Side-chain edits in a minibinder against PTS fructose transporter subunit IIA

The starting design is a 73-residue minibinder that lays its first two helices against the target, PTS fructose transporter subunit IIA from Enterobacterales. All structures and outcomes described here are computed predictions, untested by experiment.

Target sequence: MTSILLISHEGYASGTKKAVELILGEQDNVDYHELTGEKGIEIFKDELNIKINQLIKDKNNLIIVSDLKNGTPYNCALSIIASNDLWDYTHLFTGMNLNLILEIIMADEEVLKEESQKQILLTAKEGLFQMNKKTWDKQCSEQEE

Starting binder sequence: SNRKLSRNEFSTRLAEEFEAFRQKIKALKPEHHKEVQRRGMALLRFYRKIAGDRELGVERFREELNAILREYQ

This is the structural model for those sequences.
């Protein structure tokens, strides 16, 4: 069974889980761990280490998604994975948003394949878009033809 | 009409259909909610993988979701 762990600064991972569950319903394999002002970095990292090891117990695969590339949650996860050589059981994504998490969940076990991971990232990035009047007018004109 | 749906547009359309399906599940007996949702989720994962016409895929997904609902009244 593949677990998904969302890690972030306070509020982002938990909010993202709530948003995805509004769309897809309860996802029992999706959990989160957040850096808060109350805990600080060392406690966050210690708790993250315990949670990662629990989730990969019995050789289960773990998908970890952080909010910011090179942010504290990301660096802590990367440090834990590298220091304990957890590469075989962990797959670290970053740049968390609703598009990415939806793709990961809908991929199910295919999320573990390298080619699927690349496609998941491309698909999620495609959801970042800026609309302006020029683009809007062009789309409306083409639809009226 | 319909232009090719991008992979992101397809995923969004499937997710929206599933969200609508979940609202319809509420009308079923509570003891069926988990099973019906589980079946719908399996279909969602299947249709996400199709290689063919994505617009037709969304339509077929919707049809199969409605068929599941009819099985449970």
């Amino acid at each position: 069974m593949t677990s998904i762990l969302l890690i972030s600064h306070e509020g982002y991972a938990s909010g993202t889980k709530k948003a995805v569950e509004l769309i897809l319903g309860e996802q029992d394999n999706v959990d989160y761990h957040e850096l808060t002002g109350e805990k600080g970095i060392e406690i966050f990292k210690d708790e993250l280490n315990i949670k990662i090891n629990q989730l990969i117990k019995d050789k289960n695969n773990l998908i970890i998604v952080s909010d910011l590339k090179n942010g504290t949650p990301y660096n802590c996860a990367l440090s834990i994975i590298a220091s304990n050589d957890l590469w075989d059981y962990t797959h670290l994504f970053t740049g968390m948003n609703l598009n990415l998490i939806l793709e990961i969940i809908m991929a199910d076990e295919e999320v573990l394949k390298e080619e699927s991971q690349k496609q998941i990232l491309l698909t999620a990035k495609e959801g970042l878009f800026q609309m302006n009047k020029k683009t809007w007018d062009k789309q409306c004109s083409e639809q009226e033809e | 009409s319909n232009r090719k749906l991008s992979r992101n547009e397809f995923s969004t359309r499937l997710a929206e259909e599933f969200e609508a399906f979940r609202q319809k599940i509420k009308a079923l007996k509570p003891e069926h909610h988990k099973e019906v949702q589980r079946r719908g989720m399996a279909l969602l994962r299947f249709y996400r993988k199709i290689a063919g016409d994505r617009e037709l895929g969304v339509e077929r997904f919707r049809e199969e979701l409605n068929a599941i609902l009819r099985e449970y009244q």

The binder's helix 1 begins near target Thr123 and Glu126, passes target Glu103, and reaches a hydrophobic patch formed by target Leu22, Ile23 and Leu24. Helix 2 covers target Met106 and offers basic side chains to target Glu103, Asp108 and Glu110. Every edit is made in the binder, on the running best, which at first is the starting design.

Trial 1 combines Glu19→Asp in helix 1 with Leu44→Ala in helix 2. The original residues rest against target Ile23 and Met106, respectively. Introduced into this binder, the pair is a predicted setback for binding. The variant has no reliable placement on the target. Both side chains are shorter and may no longer reach their partners, but their effects cannot be separated.

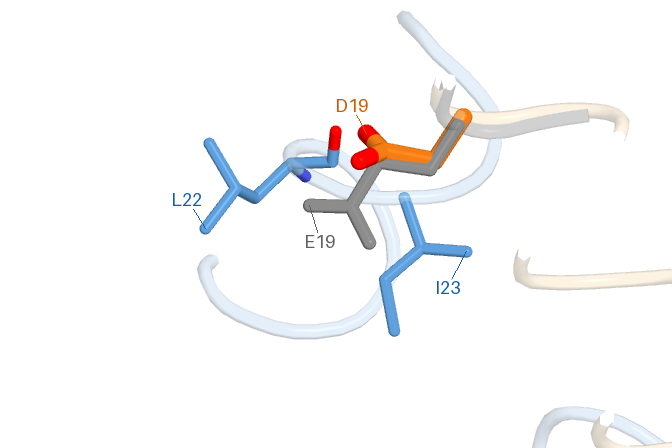
Glu19→Asp near target Leu22 and Ile23, with the old side chain in gray, the new one in orange and target residues in blue. The close-ups each come from a single predicted structure, whose polar contacts are dashed; a bond that most other predictions lack is treated as absent in the text.

Trial 2 makes Phe18→Ile in helix 1, where the ring lies against target Leu24. As far as predicted binding goes, the edit is neutral. Isoleucine keeps that contact, although binder Arg45 loses touch with target Met106. An aromatic ring seems dispensable here. A tie leaves the running best unchanged, so Phe18 stays.

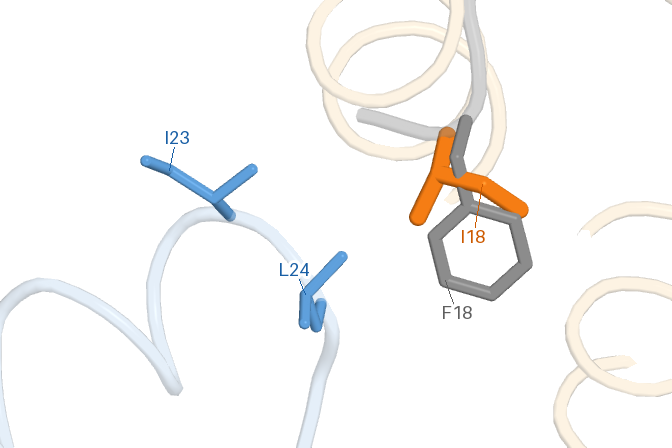
Phe18→Ile beside target Ile23 and Leu24.

Trial 3 makes Arg45→His in helix 2. The arginine forms a salt bridge with target Asp108, hydrogen-bonds to the backbone of target Ile105 and leans on target Met106. Against the running best, the variant loses heavily on predicted affinity. No dependable bound arrangement emerges. Histidine, shorter and mostly uncharged, probably cannot replace the salt bridge.

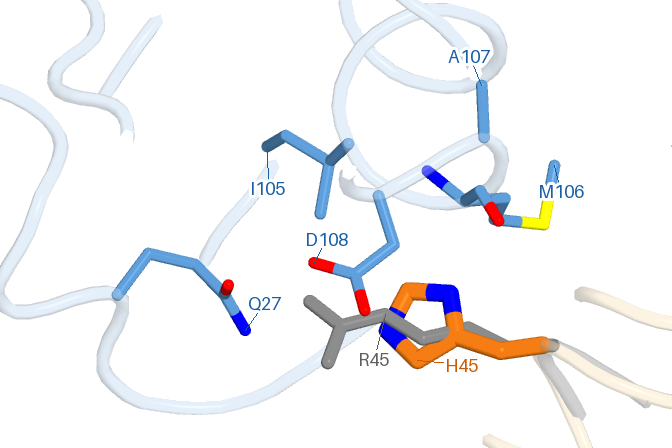
Arg45→His overlaid on the earlier design's pose, near target Ile105, Met106 and Asp108.

Trial 4 replaces the same partner of target Asp108 through Arg45→Tyr. The variant is predicted to bind the target far worse, and its position is uncertain. Tyrosine is large but has no positive charge, which suggests that bulk alone does not serve here.

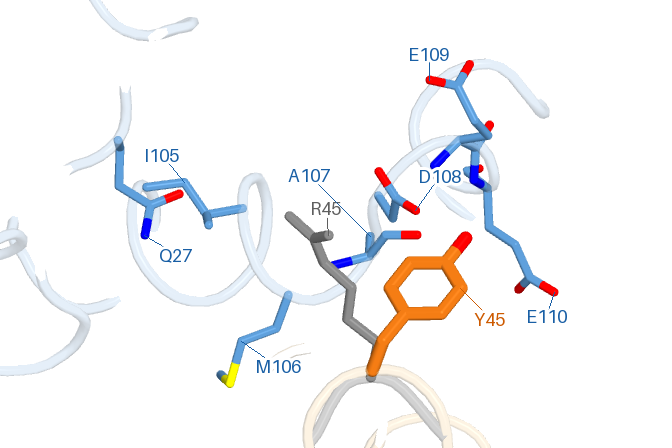
Arg45→Tyr overlaid on the earlier pose, near target Met106, Asp108 and Glu110.

Trial 5 joins Ala15→Ser, at a helix 1 residue that grazes target Ile23, to Arg45→His, opposite target Asp108. Together they are a large setback for modelled binding, with no well-defined complex. The histidine fares similarly alone, so little can be learned about the serine.

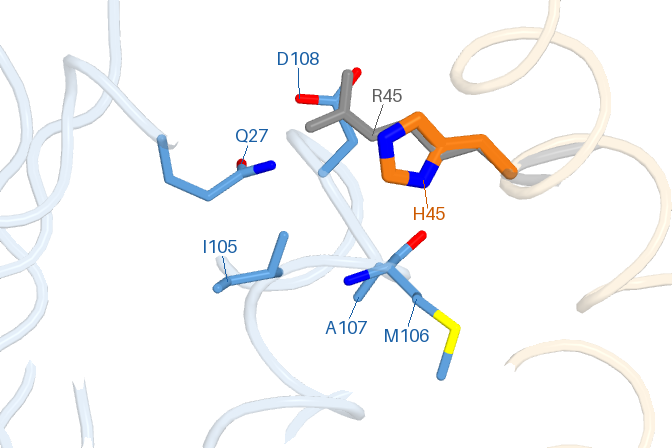
Arg45→His from the paired edit, overlaid on the earlier pose beside target Ile105 and Asp108.

Trial 6 combines Asn8→His and Lys49→Glu. In helix 1, Asn8 hydrogen-bonds to the backbone of target Thr123 and, through its own backbone, to target Glu126. In helix 2, Lys49 forms a salt bridge with target Glu110. For predicted binding, the pair is strongly detrimental, and the binder cannot be placed with confidence. Histidine may disturb the hydrogen bonds, and glutamate may be repelled by the acidic surface; either or both could be responsible.

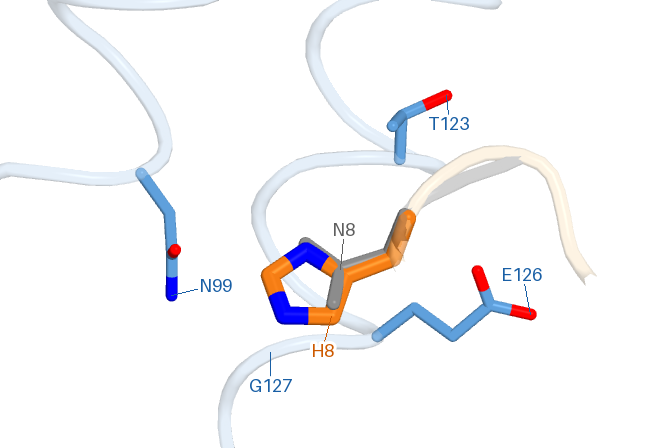
Asn8→His overlaid on the earlier pose, near target Asn99, Thr123 and Glu126.

Trial 7 makes Arg48→Tyr in helix 2. The arginine pairs its charge with target Glu103 and lies across target Met106 and Ala107. Against the running best, the variant wins on predicted affinity. Tyrosine hydrogen-bonds to target Glu103 and fits against all three residues, while binder Arg7 and Arg45 lose contact with target Gln119 and Met106, respectively. A rigid ring probably covers this partly nonpolar surface better than a flexible arginine. Tyr48 is carried forward.

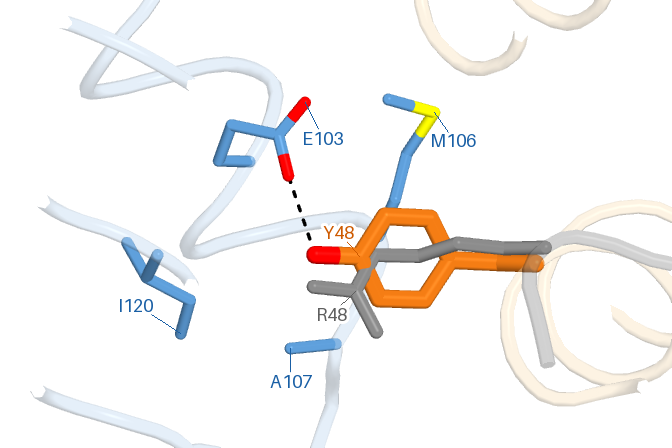
Arg48→Tyr among target Glu103, Met106, Ala107 and Ile120.

Trial 8 makes Leu44→Lys, where the leucine sits against target Met106. The variant is expected to bind the target far worse. It finds no convincing bound position, plausibly because burying a charge against methionine is costly.

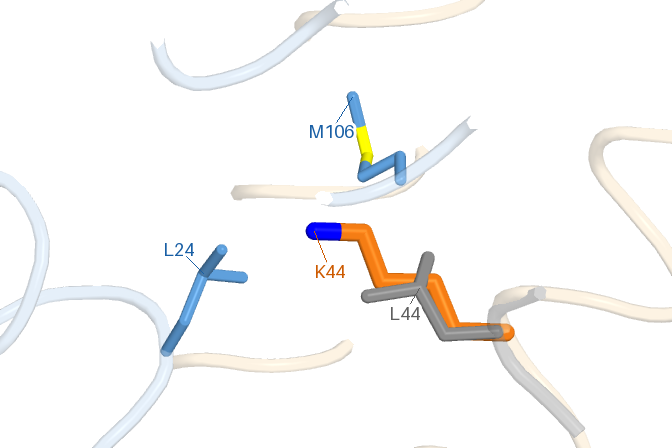
Leu44→Lys overlaid on the earlier pose, near target Leu24 and Met106.

Trial 9 combines Phe18→Val with Gln37→Asp. The phenylalanine contacts target Leu24, while the glutamine, in helix 2, only brushes target Leu24, Gly25 and Glu26. Introduced into this binder, the edits are a predicted setback for binding. Valine still meets target Leu24, and aspartate skims that residue alone. Valine may bury less surface, or aspartate may be unwelcome near target Glu26, but the contacts do not settle the cause.

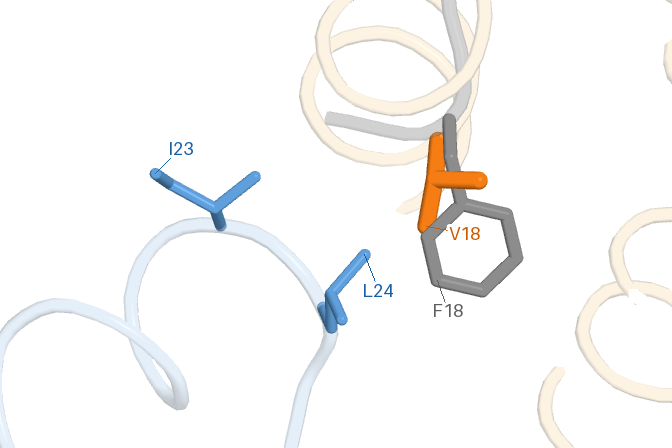
Phe18→Val beside target Ile23 and Leu24.

Trial 10 makes Glu19→Phe, where the glutamate rests on target Ile23. As far as computed binding goes, the edit is neutral. The ring reaches target Leu22 as well as Ile23, yet the wider contact brings no clear gain, and Glu19 stays.

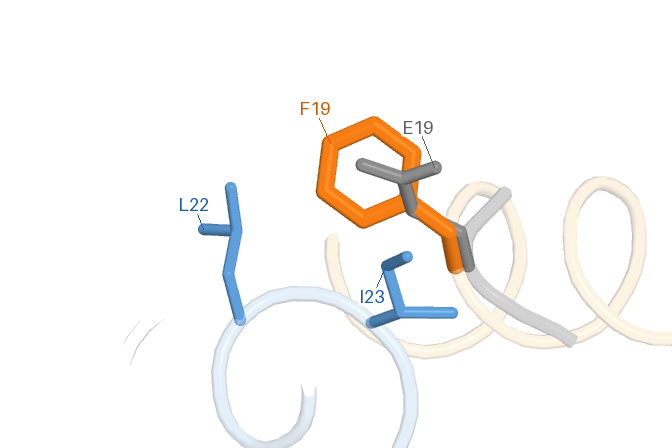
Glu19→Phe beside target Leu22 and Ile23.

Trial 11 makes Glu16→Met at a helix 1 position with no persistent target contact. The variant beats the running best on predicted affinity. Methionine settles against target Ile23, probably extending the hydrophobic interface where a carboxylate had little to offer. Met16 joins Tyr48 in the running best.

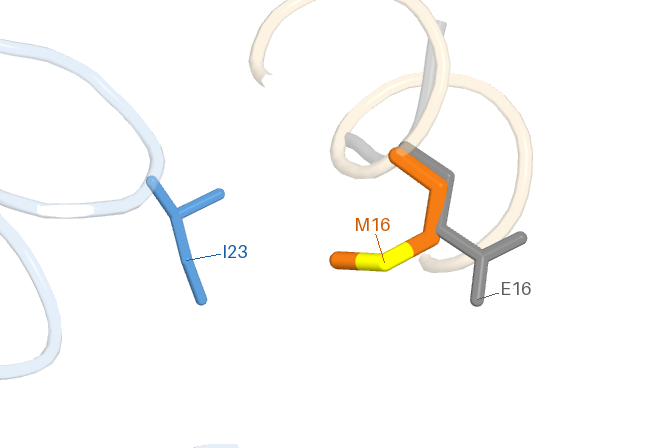
Glu16→Met beside target Ile23.

Trial 12 makes Tyr48→Met, replacing the ring that hydrogen-bonds to target Glu103 and covers target Met106 and Ala107. The variant is predicted to bind the target worse. Of those partners, methionine keeps only Met106. Elsewhere, binder Ala15 gains contact with target Met106, and binder Asn8 loses a hydrogen bond that it makes to target Asn99 in the running best. Reduced coverage at position 48 is the likely cost.

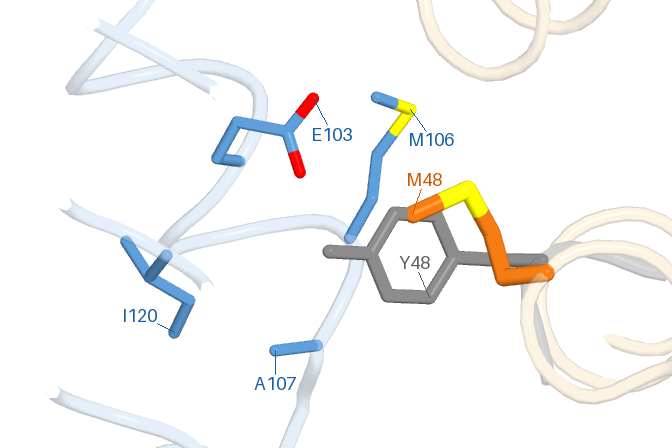
Tyr48→Met near target Glu103, Met106 and Ala107.

Trial 13 combines Arg45→Lys, at the salt bridge to target Asp108, with Tyr48→Phe, at the hydrogen bond to target Glu103. In this binder, the pair is a neutral change for predicted binding. Lysine keeps the salt bridge, phenylalanine keeps the ring's packing without the hydrogen bond, and binder Met41 gains contact with target Leu24. The ring may therefore matter more than its hydroxyl, although the edits could offset each other. Neither is adopted from this trial.

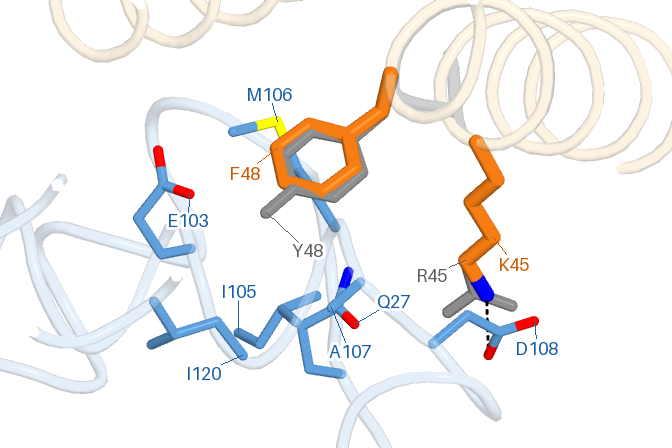
Tyr48→Phe and Arg45→Lys near target Glu103, Met106, Ala107 and Asp108.

Trial 14 makes Tyr48→Glu, again at the ring spanning target Glu103, Met106 and Ala107. For modelled binding, the edit is severely detrimental, leaving no trustworthy pose. It removes the ring and probably sets one negative charge against another at target Glu103.

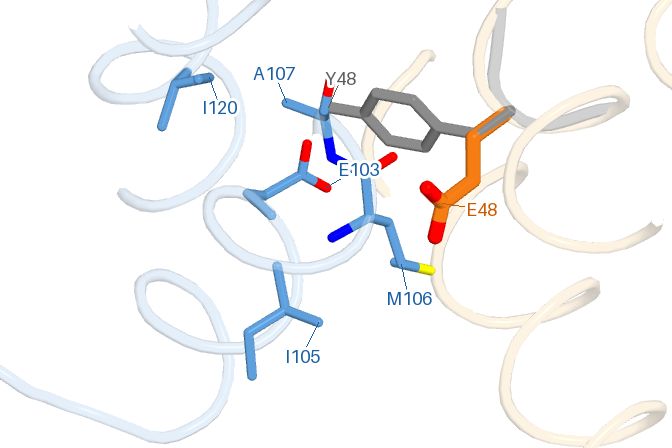
Tyr48→Glu overlaid on the earlier pose, near target Glu103, Met106 and Ala107.

Trial 15 makes Ala67→Glu in helix 3, where the alanine has no lasting contact with the target. Against the running best, the variant ties on predicted affinity. Glutamate finds no partner either, as expected away from the interface, and Ala67 stays.

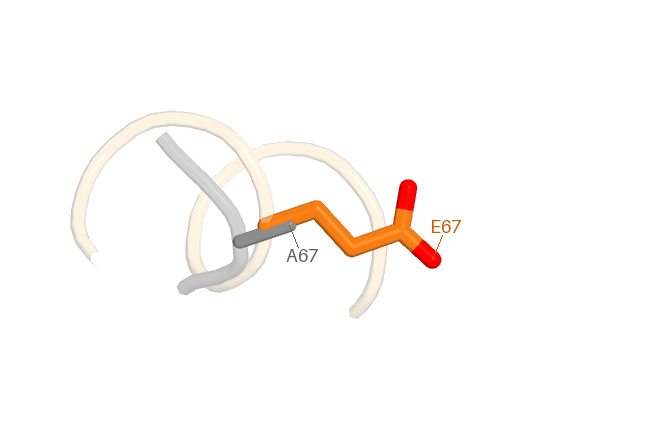
Ala67→Glu, with no target residue close enough to be drawn.

Trial 16 makes Tyr48→Leu at the position facing target Glu103, Met106 and Ala107. The variant is computed to bind the target worse. Leucine touches only target Met106. Binder Met41 gains contact with target Leu24, while binder Asn8 loses its hydrogen bond to target Asn99. As with methionine, hydrophobicity seems insufficient without the ring's breadth.

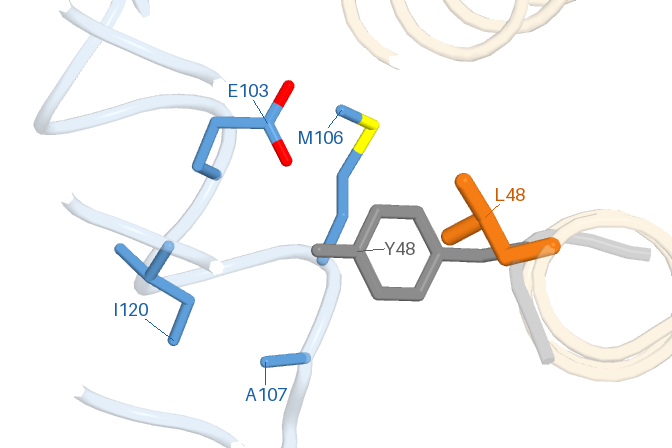
Tyr48→Leu near target Glu103, Met106 and Ala107.

Trial 17 combines Glu19→Phe with Lys49→Trp. The glutamate touches target Ile23, and the lysine now lies against target Glu110 without a salt bridge. Introduced together, the edits are a neutral change for predicted binding. Phenylalanine covers target Leu22 and Ile23, while tryptophan contacts target Ala107, Glu110 and Ser116 and hydrogen-bonds to the backbone of that alanine. Binder Ala15 meets target Met106, and binder Asn8 loses its bond to target Asn99. The added contacts bring no net advantage, and the running best stands.

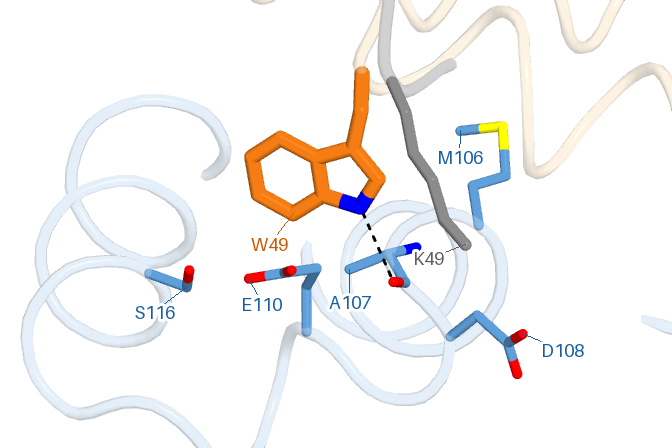
Lys49→Trp near target Ala107, Glu110 and Ser116.

Trial 18 combines Glu19→Phe with Arg45→Lys, at the contact with target Ile23 and the salt bridge to target Asp108. As far as predicted binding goes, the pair is beneficial. Phenylalanine spans target Leu22 and Ile23, lysine preserves the salt bridge, and binder Met41 meets target Leu24. Fuller coverage of the hydrophobic patch may help, but each edit has also appeared in a tie with these same contacts, so neither earns the credit alone. Both are carried forward.

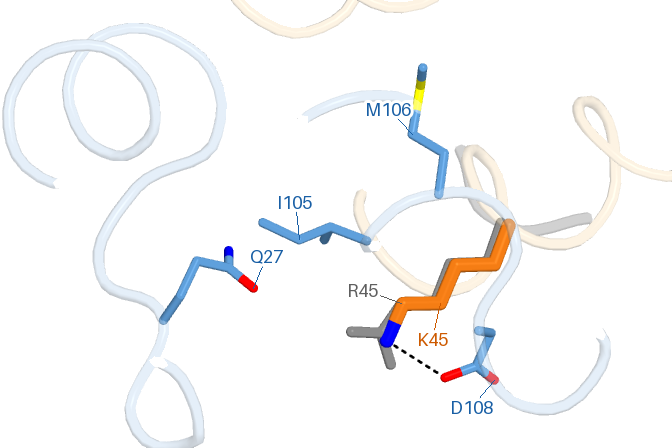
Arg45→Lys near target Gln27, Ile105, Met106 and Asp108.

The best design overall carries Glu16→Met, Glu19→Phe, Arg45→Lys and Arg48→Tyr. It is predicted to bind far better than the starting design, and its interface is modelled with confidence.

Final binder sequence: SNRKLSRNEFSTRLAMEFFAFRQKIKALKPEHHKEVQRRGMALLKFYYKIAGDRELGVERFREELNAILREYQ

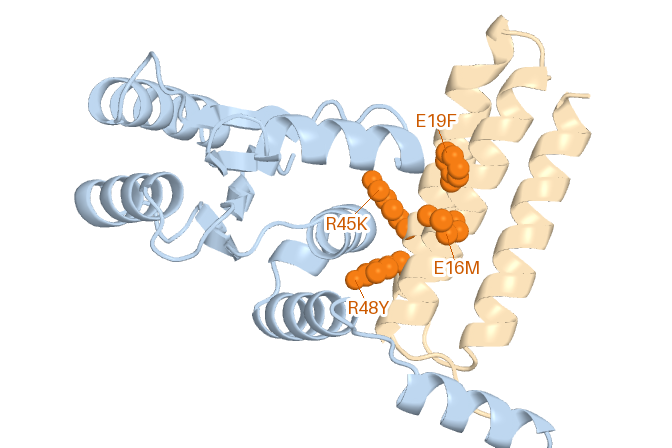
The whole final complex, with the target in pale blue, the binder in pale orange and side chains that differ from the start as orange spheres.

The predictions favor a binder that covers target Leu22, Ile23 and Leu24 with sizeable nonpolar side chains, here Met16, Phe18, Phe19 and Met41, with isoleucine tolerated at position 18. On helix 2, they favor leucine at 44 against target Met106, a long, positively charged side chain at 45 for target Asp108, and an aromatic ring at 48 across target Glu103, Met106 and Ala107. Hydrogen bonds from binder Ser6, Asn8, Ser11 and Arg22 complete the interface, though no trial isolates their value.

They disfavor lysine at binder position 44, histidine or tyrosine at 45, and methionine, leucine or especially glutamate in place of the ring at 48. Smaller side chains at 18, 19 and 44, histidine at 8 and acids at 37 and 49 also warrant caution, although that evidence comes only from paired edits.